Minibinder substitutions against a FAM69 protein-kinase domain-containing protein

The surface covered by the starting binder was a largely helical face of the target, where leucine, valine, isoleucine and phenylalanine side chains lay among polar residues. The target was a FAM69 protein-kinase domain-containing protein from Euteleostomi, possibly a single domain of it, and the binder was a 69-residue miniprotein. All structures and outcomes here came from computation, and none from an assay.

Target sequence: MIQLLQTSWEDRFHICFSLVQLLHYLAHSPLGSVTLLDFRPRQFVIVDGELKVTDLDDASNEETFCTSNRDCFMEFPARNFTLPCSVDGKCQSMNEKRNLYNAYRFFFTYLLPHSAPSSLKPLLDVIVNATGKNIQGIFLYQASKNLHDSAL

Starting binder sequence: MSMDKKVLRQLKPMLSQVEKEISDAEKNGDDEEEIENLKEIKNYVESAIKSSKKAIKEEEEAEGGSDSQ

Predicted complex (target, then binder):
Amino acid sequence: MIQLLQTSWEDRFHICFSLVQLLHYLAHSPLGSVTLLDFRPRQFVIVDGELKVTDLDDASNEETFCTSNRDCFMEFPARNFTLPCSVDGKCQSMNEKRNLYNAYRFFFTYLLPHSAPSSLKPLLDVIVNATGKNIQGIFLYQASKNLHDSAL
Amino acid sequence: MSMDKKVLRQLKPMLSQVEKEISDAEKNGDDEEEIENLKEIKNYVESAIKSSKKAIKEEEEAEGGSDSQ
């Protein structure tokens, strides 16, 4: 993590964009929505400026079953979330949102704001805060694609 | 087109989307914590729009000051 802060902002943005693409793929994988149960920086390596997962042994496509929203509790060191329990008895998007918040707390908060171009800061602030609230992956996926296509 | 203008173009649809999500969540009776999180994101989007408009206005004033004097 500290070594990445010594790279250019453009390199860090590309690394974060590759992570966003991975999160989108995991959320919509052929095996269903996949979460990385041991989501820590040591599970990743940089290959040609892109973030890659080294070990998928801790990946899970299992849904969390529920009878009410109280069963859909996600706990993190800095904040907790309660997700909707769907009529199908599954916690809505829990696997995806677990990955999104872990990506936020280990990567996005450190890599995206540091030395960012001033014209991009308003949009980056939205991306980082929306991900930190764990509200919508769609803001992250769309904003990251638009930034990649427009600036970088 | 300037990067500030490109950013503003991205932010405006985000505001519309989050406003729709808040309205849908309130109509559906979703959890109050989720609605509050959406409102916080709306505030960030509004603040970002304000910052981008300020930057664009400053760019136009600088261009006018250098070009039209």
């Amino acid at each position: 993590m500290i070594q990445l802060l010594q790279t250019s902002w453009e390199d860090r943005f590309h690394i974060c964009f590759s992570l966003v693409q991975l999160l989108h793929y995991l959320a919509h994988s052929p095996l269903g929505s996949v979460t990385l149960l041991d989501f820590r920086p040591r599970q990743f390596v940089i290959v040609d400026g892109e973030l890659k997962v080294t070990d998928l042994d801790d990946a899970s496509n299992e849904e969390t079953f529920c009878t009410s929203n109280r069963d859909c509790f996600m706990e993190f060191p800095a904040r907790n979330f309660t997700l909707p329990c769907s009529v199908d008895g599954k916690c809505q998007s829990m696997n995806e949102k677990r990955n999104l918040y872990n990506a936020y707390r280990f990567f996005f908060t450190y890599l995206l704001p540091h030395s960012a171009p001033s014209s991009l800061k308003p949009l980056l602030d939205v991306i980082v805060n929306a991900t930190g609230k764990n509200i919508q992956g769609i803001f992250l996926y769309q904003a990251s694609k638009n930034l990649h296509d427009s600036a970088l | 087109m300037s990067m500030d203008k490109k950013v503003l173009r991205q932010l405006k649809p985000m505001l519309s989307q989050v406003e729709k999500e808040i309205s849908d969540a309130e109509k559906n009776g979703d959890d109050e914590e989720e609605i509050e999180n959406l409102k916080e994101i709306k505030n960030y989007v509004e603040s970002a729009i304000k910052s981008s408009k300020k930057a664009i206005k400053e760019e136009e004033e600088a261009e006018g000051g250098s070009d039209s004097q």

Two binder helices formed the starting interface. The first ran from Met3, against target Ser119, Leu120 and Ala151, to Val18, against target Phe139. The second ran back from Asn37, at target Ile135, to Ala48, at target Pro122. Each variant was made from the current lead, meaning the best design up to that point, and was compared with it.

Variant 1. N37D, in the second helix, was strongly disfavored by the calculation. Binder Asn37 had rested against target Ile135, but with aspartate the binder could not be placed reliably. The two side chains are nearly the same size, so the added negative charge was a likelier cause than crowding.

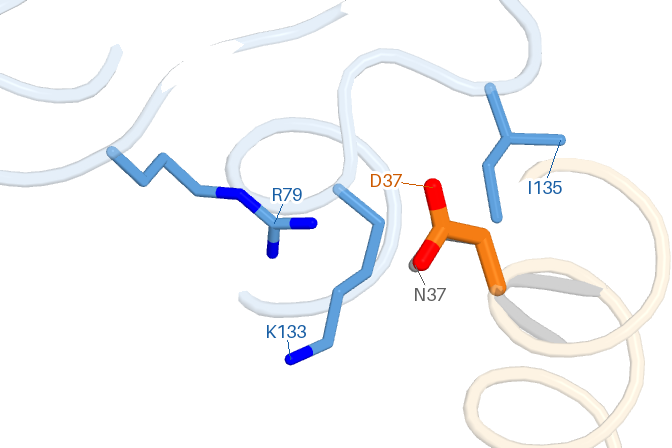
N37D laid onto the earlier design's pose, with the old side chain in gray, the new one in orange, and target Arg79, Lys133 and Ile135 in blue. Dashes in these pictures mark polar contacts in a single prediction; the description keeps to bonds found in a majority of the models.

Variant 2. The calculation disfavored D4Q, near the start of the first helix. Binder Asp4 had touched target Ser119. Glutamine removed the charge and lengthened the side chain, but the resulting complex was too uncertain to show which change mattered.

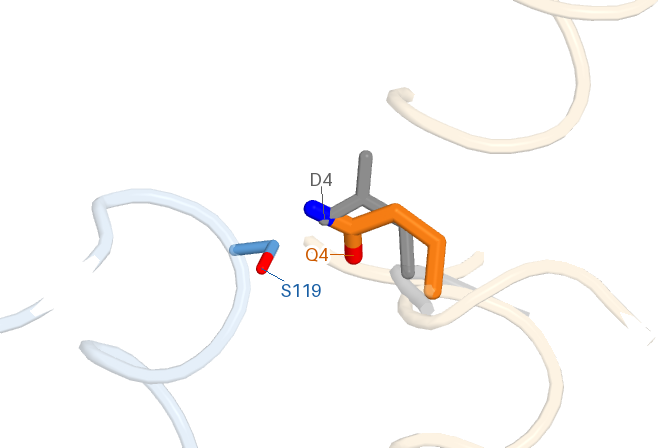
D4Q beside target Ser119.

Variant 3. Y44N, in the second helix, was favored and became the current lead. Like the tyrosine, binder Asn44 lay against target Asn129 and hydrogen-bonded to it, which suggested that a small amide was enough for this polar partner. Elsewhere, binder Val7 reached target Leu123 and binder Leu11 reached target Val126, while binder Val18 left target Phe139. The gain may have come partly from this repacking.

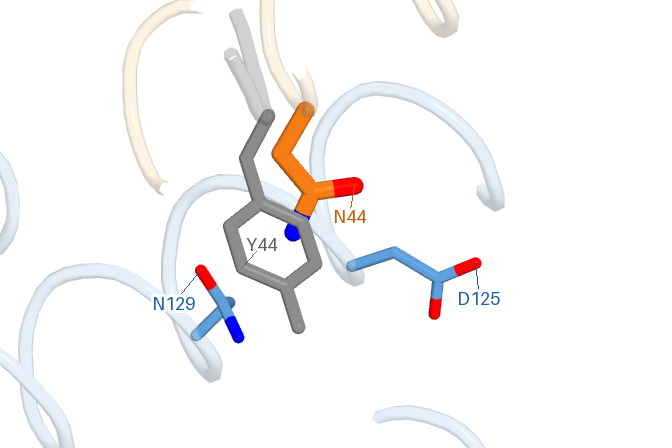
Y44N with target Asp125 and Asn129.

Variant 4. E21F, in the first helix, was favored by the calculation and carried forward. Binder Glu21 had only grazed target Gln136, whereas the phenylalanine lay against target Ile138, Phe139 and Gln142. The ring probably helped by covering a mostly nonpolar patch that a carboxylate would suit poorly. The binder also shifted: its Gln10 and Met14 met target Leu147, and its Asp4 traded packing for a hydrogen bond with target Ser119. Binder Val7 and Gln10 lost target Leu123 and Asn146, respectively.

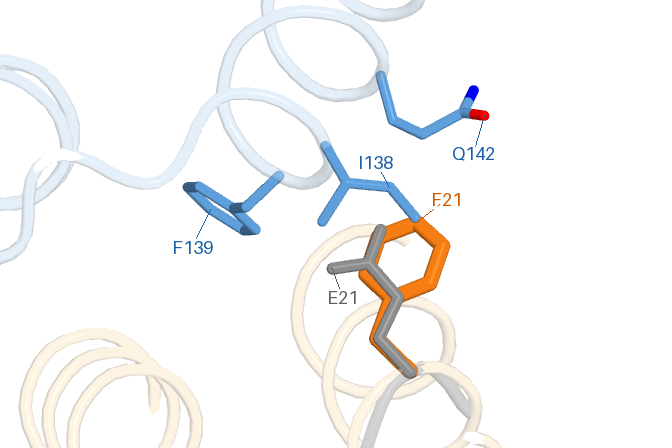
E21F with target Ile138, Phe139 and Gln142, the old binder laid onto the new pose.

Variant 5. The calculation favored D31P/E40D, and both substitutions entered the current lead. In the loop between the binder's helices, Asp31 had touched only target Pro84, while proline fitted against target Asn69, Thr82, Leu83 and Pro84. In the second helix, binder Glu40 had formed a salt bridge with target Lys133 and a hydrogen bond with target Asn134, but the shorter aspartate scarcely reached the lysine. Binder Glu34 also lost a hydrogen bond to target Gln136. The broader contact of the rigid proline was a plausible source of the gain, although neither substitution was made alone.

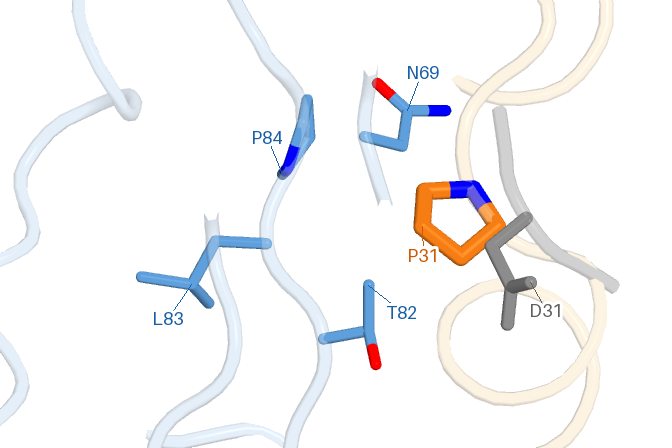
D31P with target Asn69, Thr82, Leu83 and Pro84, the old binder laid onto the new pose.

Variant 6. I41L, in the second helix, made little difference to the calculation and was not kept. Leucine retained the isoleucine's contacts with target Ala130 and Asn134 and added target Phe139, while binder Asn37 gained a backbone hydrogen bond to target Asn134. Moving the branch point of this hydrophobic side chain thus added contacts without a predicted benefit.

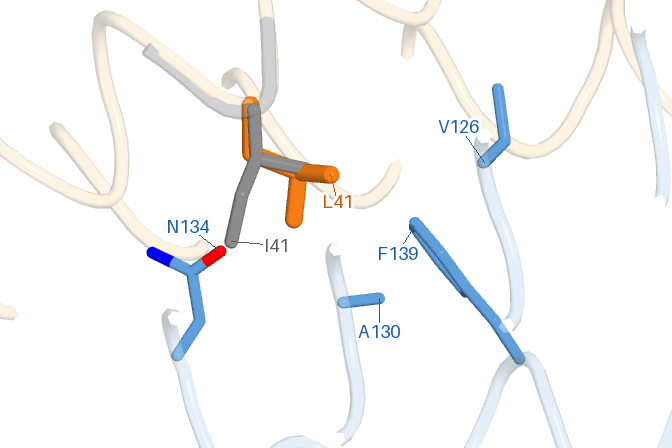
I41L among target Val126, Ala130, Asn134 and Phe139.

Variant 7. P31N, in the loop, came out about level with the current lead, so proline stayed. Asparagine touched target Pro84 but gave up target Asn69, Thr82 and Leu83. Meanwhile, binder Gln10 gained a hydrogen bond to target Ser150, and binder Glu34 gained one to target Gln136, which binder Asn37 now also touched. These additions may have offset the lost packing.

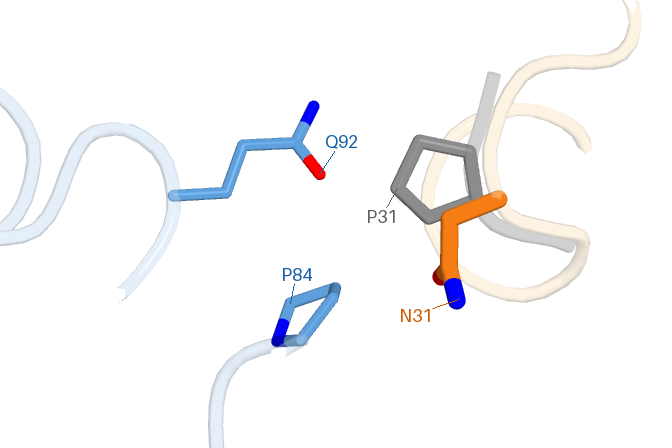
P31N near target Pro84 and Gln92, the old binder laid onto the new pose.

Variant 8. Q17M, in the first helix, was favored by the calculation and joined the current lead. Binder Gln17 had leaned on target Phe139 and hydrogen-bonded to target Gln142. Methionine gave up the bond but packed against both residues, and binder Met14 gained contact with target Val126. A flexible, nonpolar side chain probably suited the neighboring aromatic ring better than an amide did.

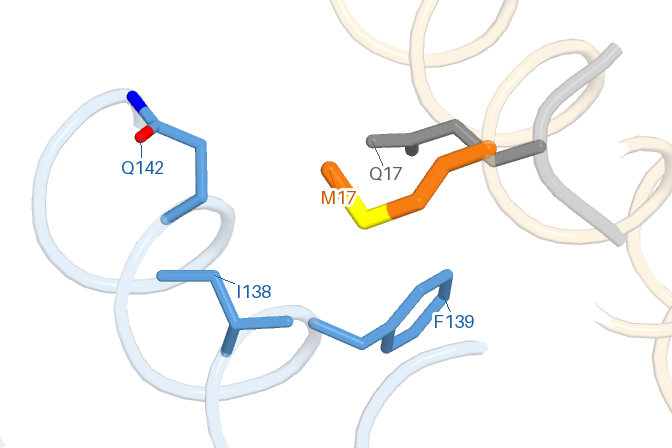
Q17M with target Ile138, Phe139 and Gln142.

Variant 9. The calculation strongly disfavored Q10F, in the first helix. Binder Gln10 had sat among target Leu123, Asn146 and Leu147, and with phenylalanine no dependable binding arrangement emerged. Despite the two nearby leucines, this partly polar site may have been too tight for a rigid ring.

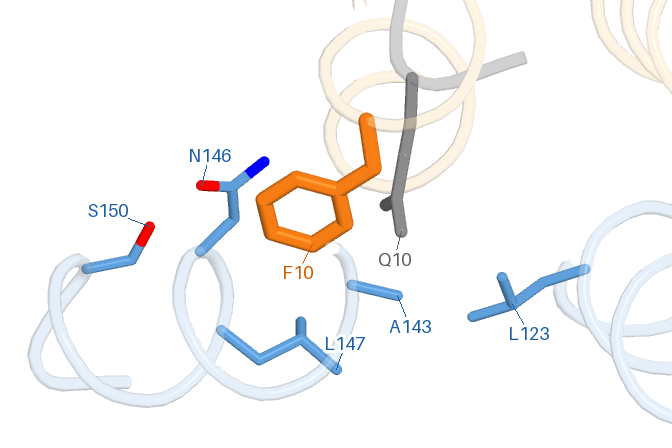
Q10F with target Leu123, Ala143, Asn146, Leu147 and Ser150.

Variant 10. D40A, in the second helix, was neither favored nor disfavored, and was not adopted. In the model of the current lead, binder Asp40 now lay against target Lys133 and formed a salt bridge with it. Alanine kept the contact without the charge pairing, and binder Asn44 lost its hydrogen bond to target Asn129. The salt bridge apparently contributed little, as is common when water competes for the charges.

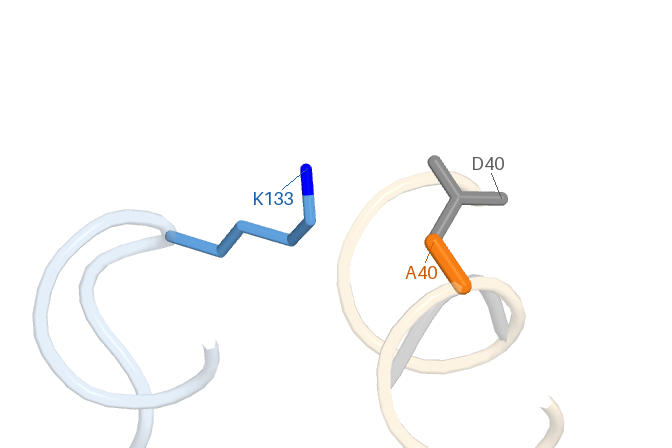
D40A beside target Lys133.

Variant 11. L11S, in the first helix, was heavily disfavored. Binder Leu11 had packed against target Leu123, whereas serine hardly reached that residue or target Asn146. The binder shifted, and its Met3, Val7 and Met14 lost target Ser119, Leu120 and Leu123, respectively. New contacts from binder Met3 and Lys6 to target Ser150, and from binder Asn37 to target Ile135, did not compensate. The leucine appeared to seat the helix on this hydrophobic stretch in a way that a small polar residue could not.

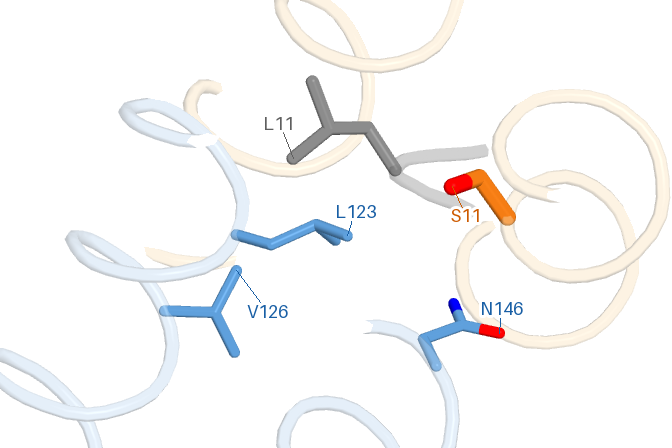
L11S with target Leu123, Val126 and Asn146.

Variant 12. D40F was about neutral in the calculation, and the current lead stood. Phenylalanine replaced the aspartate's salt bridge to target Lys133 with packing against both that lysine and target Asn129. Since aspartate, alanine and phenylalanine fared alike, binder position 40 seemed to demand neither a negative charge nor a particular size.

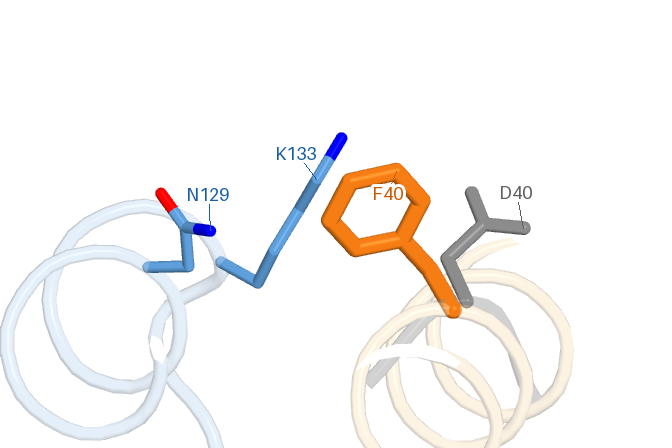
D40F with target Asn129 and Lys133.

Variant 13. E34K, early in the second helix, was disfavored by the calculation. Binder Glu34 had touched target Pro84 and formed a salt bridge with target Lys97. Lysine did neither and only brushed target Gln136, and the neighboring salt bridge from binder Glu33 to target Arg79 also disappeared. Reversing the charge probably spoiled the match between this acidic end of the helix and a basic part of the target.

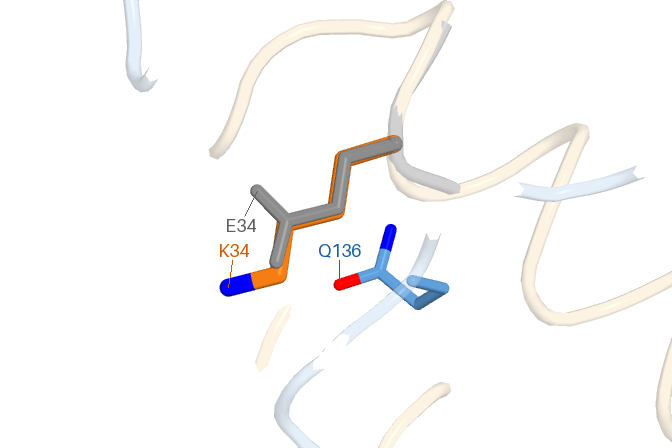
E34K near target Gln136, the old binder laid onto the new pose.

Variant 14. The calculation disfavored M17N, in the first helix. Methionine had covered target Phe139 and Gln142, but the shorter, polar asparagine reached only the latter. Among other rearrangements, binder Met14 exchanged target Val126 for Leu147, and binder Phe21 exchanged target Gln136 for Gln142. Both amides tried at position 17 fared worse than methionine, consistent with a preference for nonpolar packing against target Phe139.

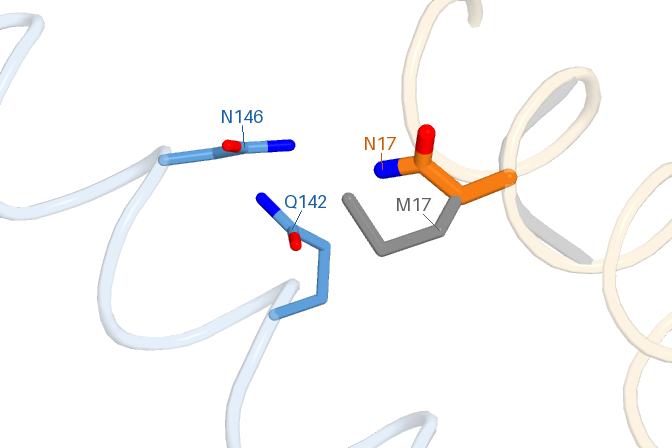
M17N with target Gln142 and Asn146, the old binder laid onto the new pose.

Variant 15. N37K, in the second helix, was strongly disfavored. Binder Asn37 had contacted target Lys133 in the current lead, whereas the new lysine touched target Asn134 and brought its positive charge close to target Lys97. Contacts also changed along the first helix, where binder Gln10, Met14 and Phe21 lost target Asn146, Val126 and Gln136, respectively, though others formed. Repulsion may have contributed, but aspartate had also fared badly here in the starting design, so the broader inference was that this position preferred a neutral side chain.

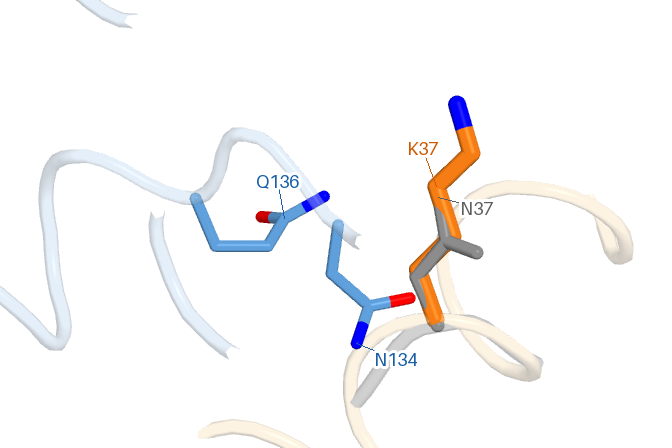
N37K with target Asn134 and Gln136, the old binder laid onto the new pose.

Variant 16. I41L, this time in a lead carrying Q17M, was disfavored by the calculation. Binder Ile41 had packed against target Ala130, Lys133 and Ile135. Leucine exchanged the lysine contact for one with target Phe139, and binder Asp40 lost its salt bridge to target Lys133. That bridge had seemed dispensable, so the contacts did not clearly explain why a previously neutral substitution now carried a cost.

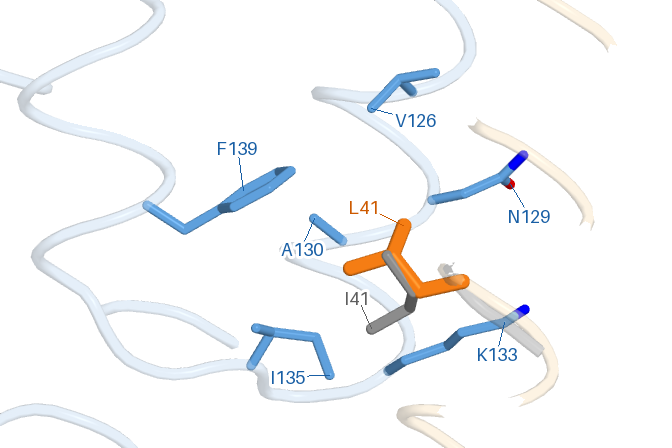
I41L among target Val126, Asn129, Ala130, Lys133, Ile135 and Phe139.

Variant 17. K6F, early in the first helix, left the calculated outcome essentially unchanged and was not retained. Binder Lys6 had made only glancing contact with target Ser150, while phenylalanine lay against both that serine and target Leu147. Losses elsewhere may have cancelled any benefit: binder Gln10 left target Asn146, binder Met17 left target Gln142, and binder Asn44 no longer hydrogen-bonded to target Asn129.

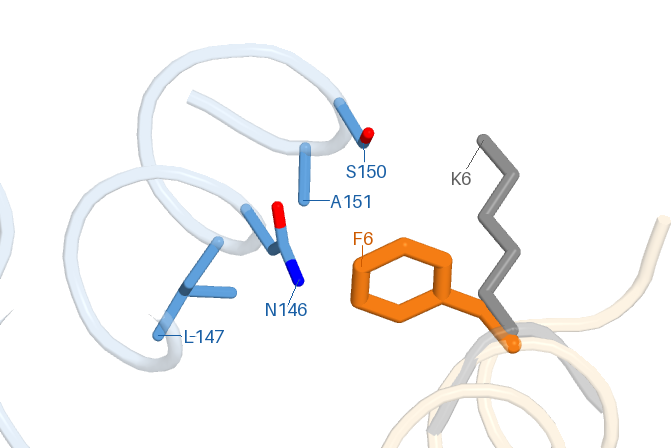
K6F with target Asn146, Leu147, Ser150 and Ala151.

Variant 18. V18I/P31K, in the first helix and the loop, was disfavored by the calculation. Binder Ile18 touched target Phe139 as the valine had, while binder Lys31 kept target Pro84 but lost the proline's contacts with target Asn69, Thr82 and Leu83. Other contacts moved too, with binder Leu38 replacing binder Phe21 at target Gln136. Reduced loop packing was an incomplete explanation, since asparagine had shed the same contacts without penalty. The added charge or the extra bulk at position 18 may have mattered, but their effects were not separated.

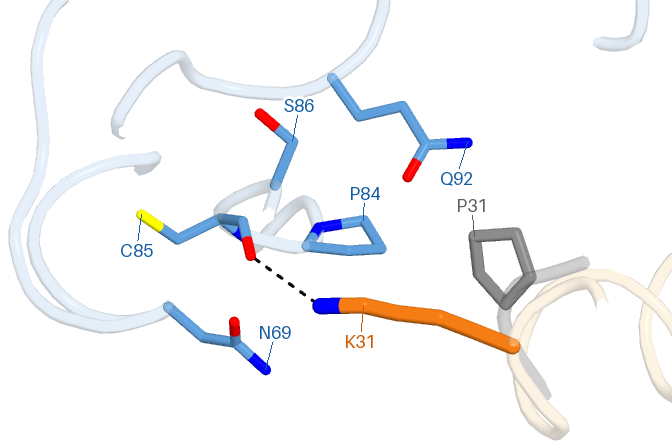
P31K with target Asn69, Pro84, Cys85, Ser86 and Gln92, the old binder laid onto the new pose.

The best design overall was variant 8, which carried Q17M/E21F/D31P/E40D/Y44N. The calculation strongly favored it over the starting binder, and its interface was predicted with confidence.

Final binder sequence: MSMDKKVLRQLKPMLSMVEKFISDAEKNGDPEEEIENLKDIKNNVESAIKSSKKAIKEEEEAEGGSDSQ

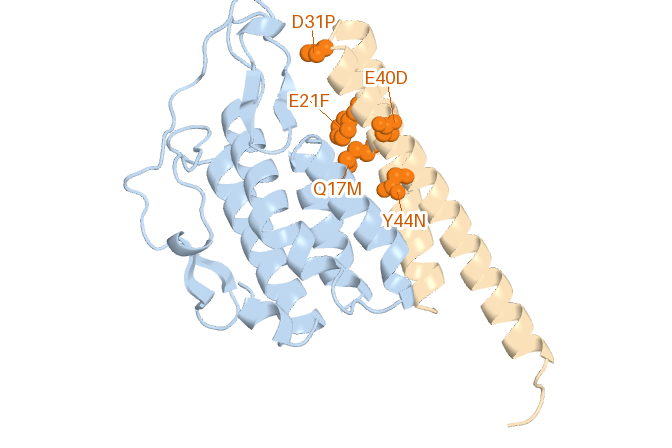
The whole final complex, with the target in pale blue, the binder in pale orange, and the side chains that differ from the start as orange spheres.

Against this target, the predictions favored a largely hydrophobic face on the binder's first helix. At one end, binder Leu11 met target Leu123, flanked by binder Met3, Val7 and Met14, which were never varied. At the other, the area around target Phe139 favored a long nonpolar side chain at binder position 17 and an aromatic ring at 21. On the second helix, the preferred residues were an acidic one at 34 facing target Lys97, a neutral asparagine at 37, isoleucine at 41 over target Ala130 and Ile135, and a small amide at 44 beside target Asn129. Proline and asparagine served about equally at loop position 31, position 40 accepted very different side chains, and position 6 tolerated a ring without gaining from it.

The predictions argued against a small polar residue at binder position 11 or 17, a bulky ring in place of binder Gln10, a positive charge at 34, either charge at 37 and, with less structural support, glutamine in place of binder Asp4.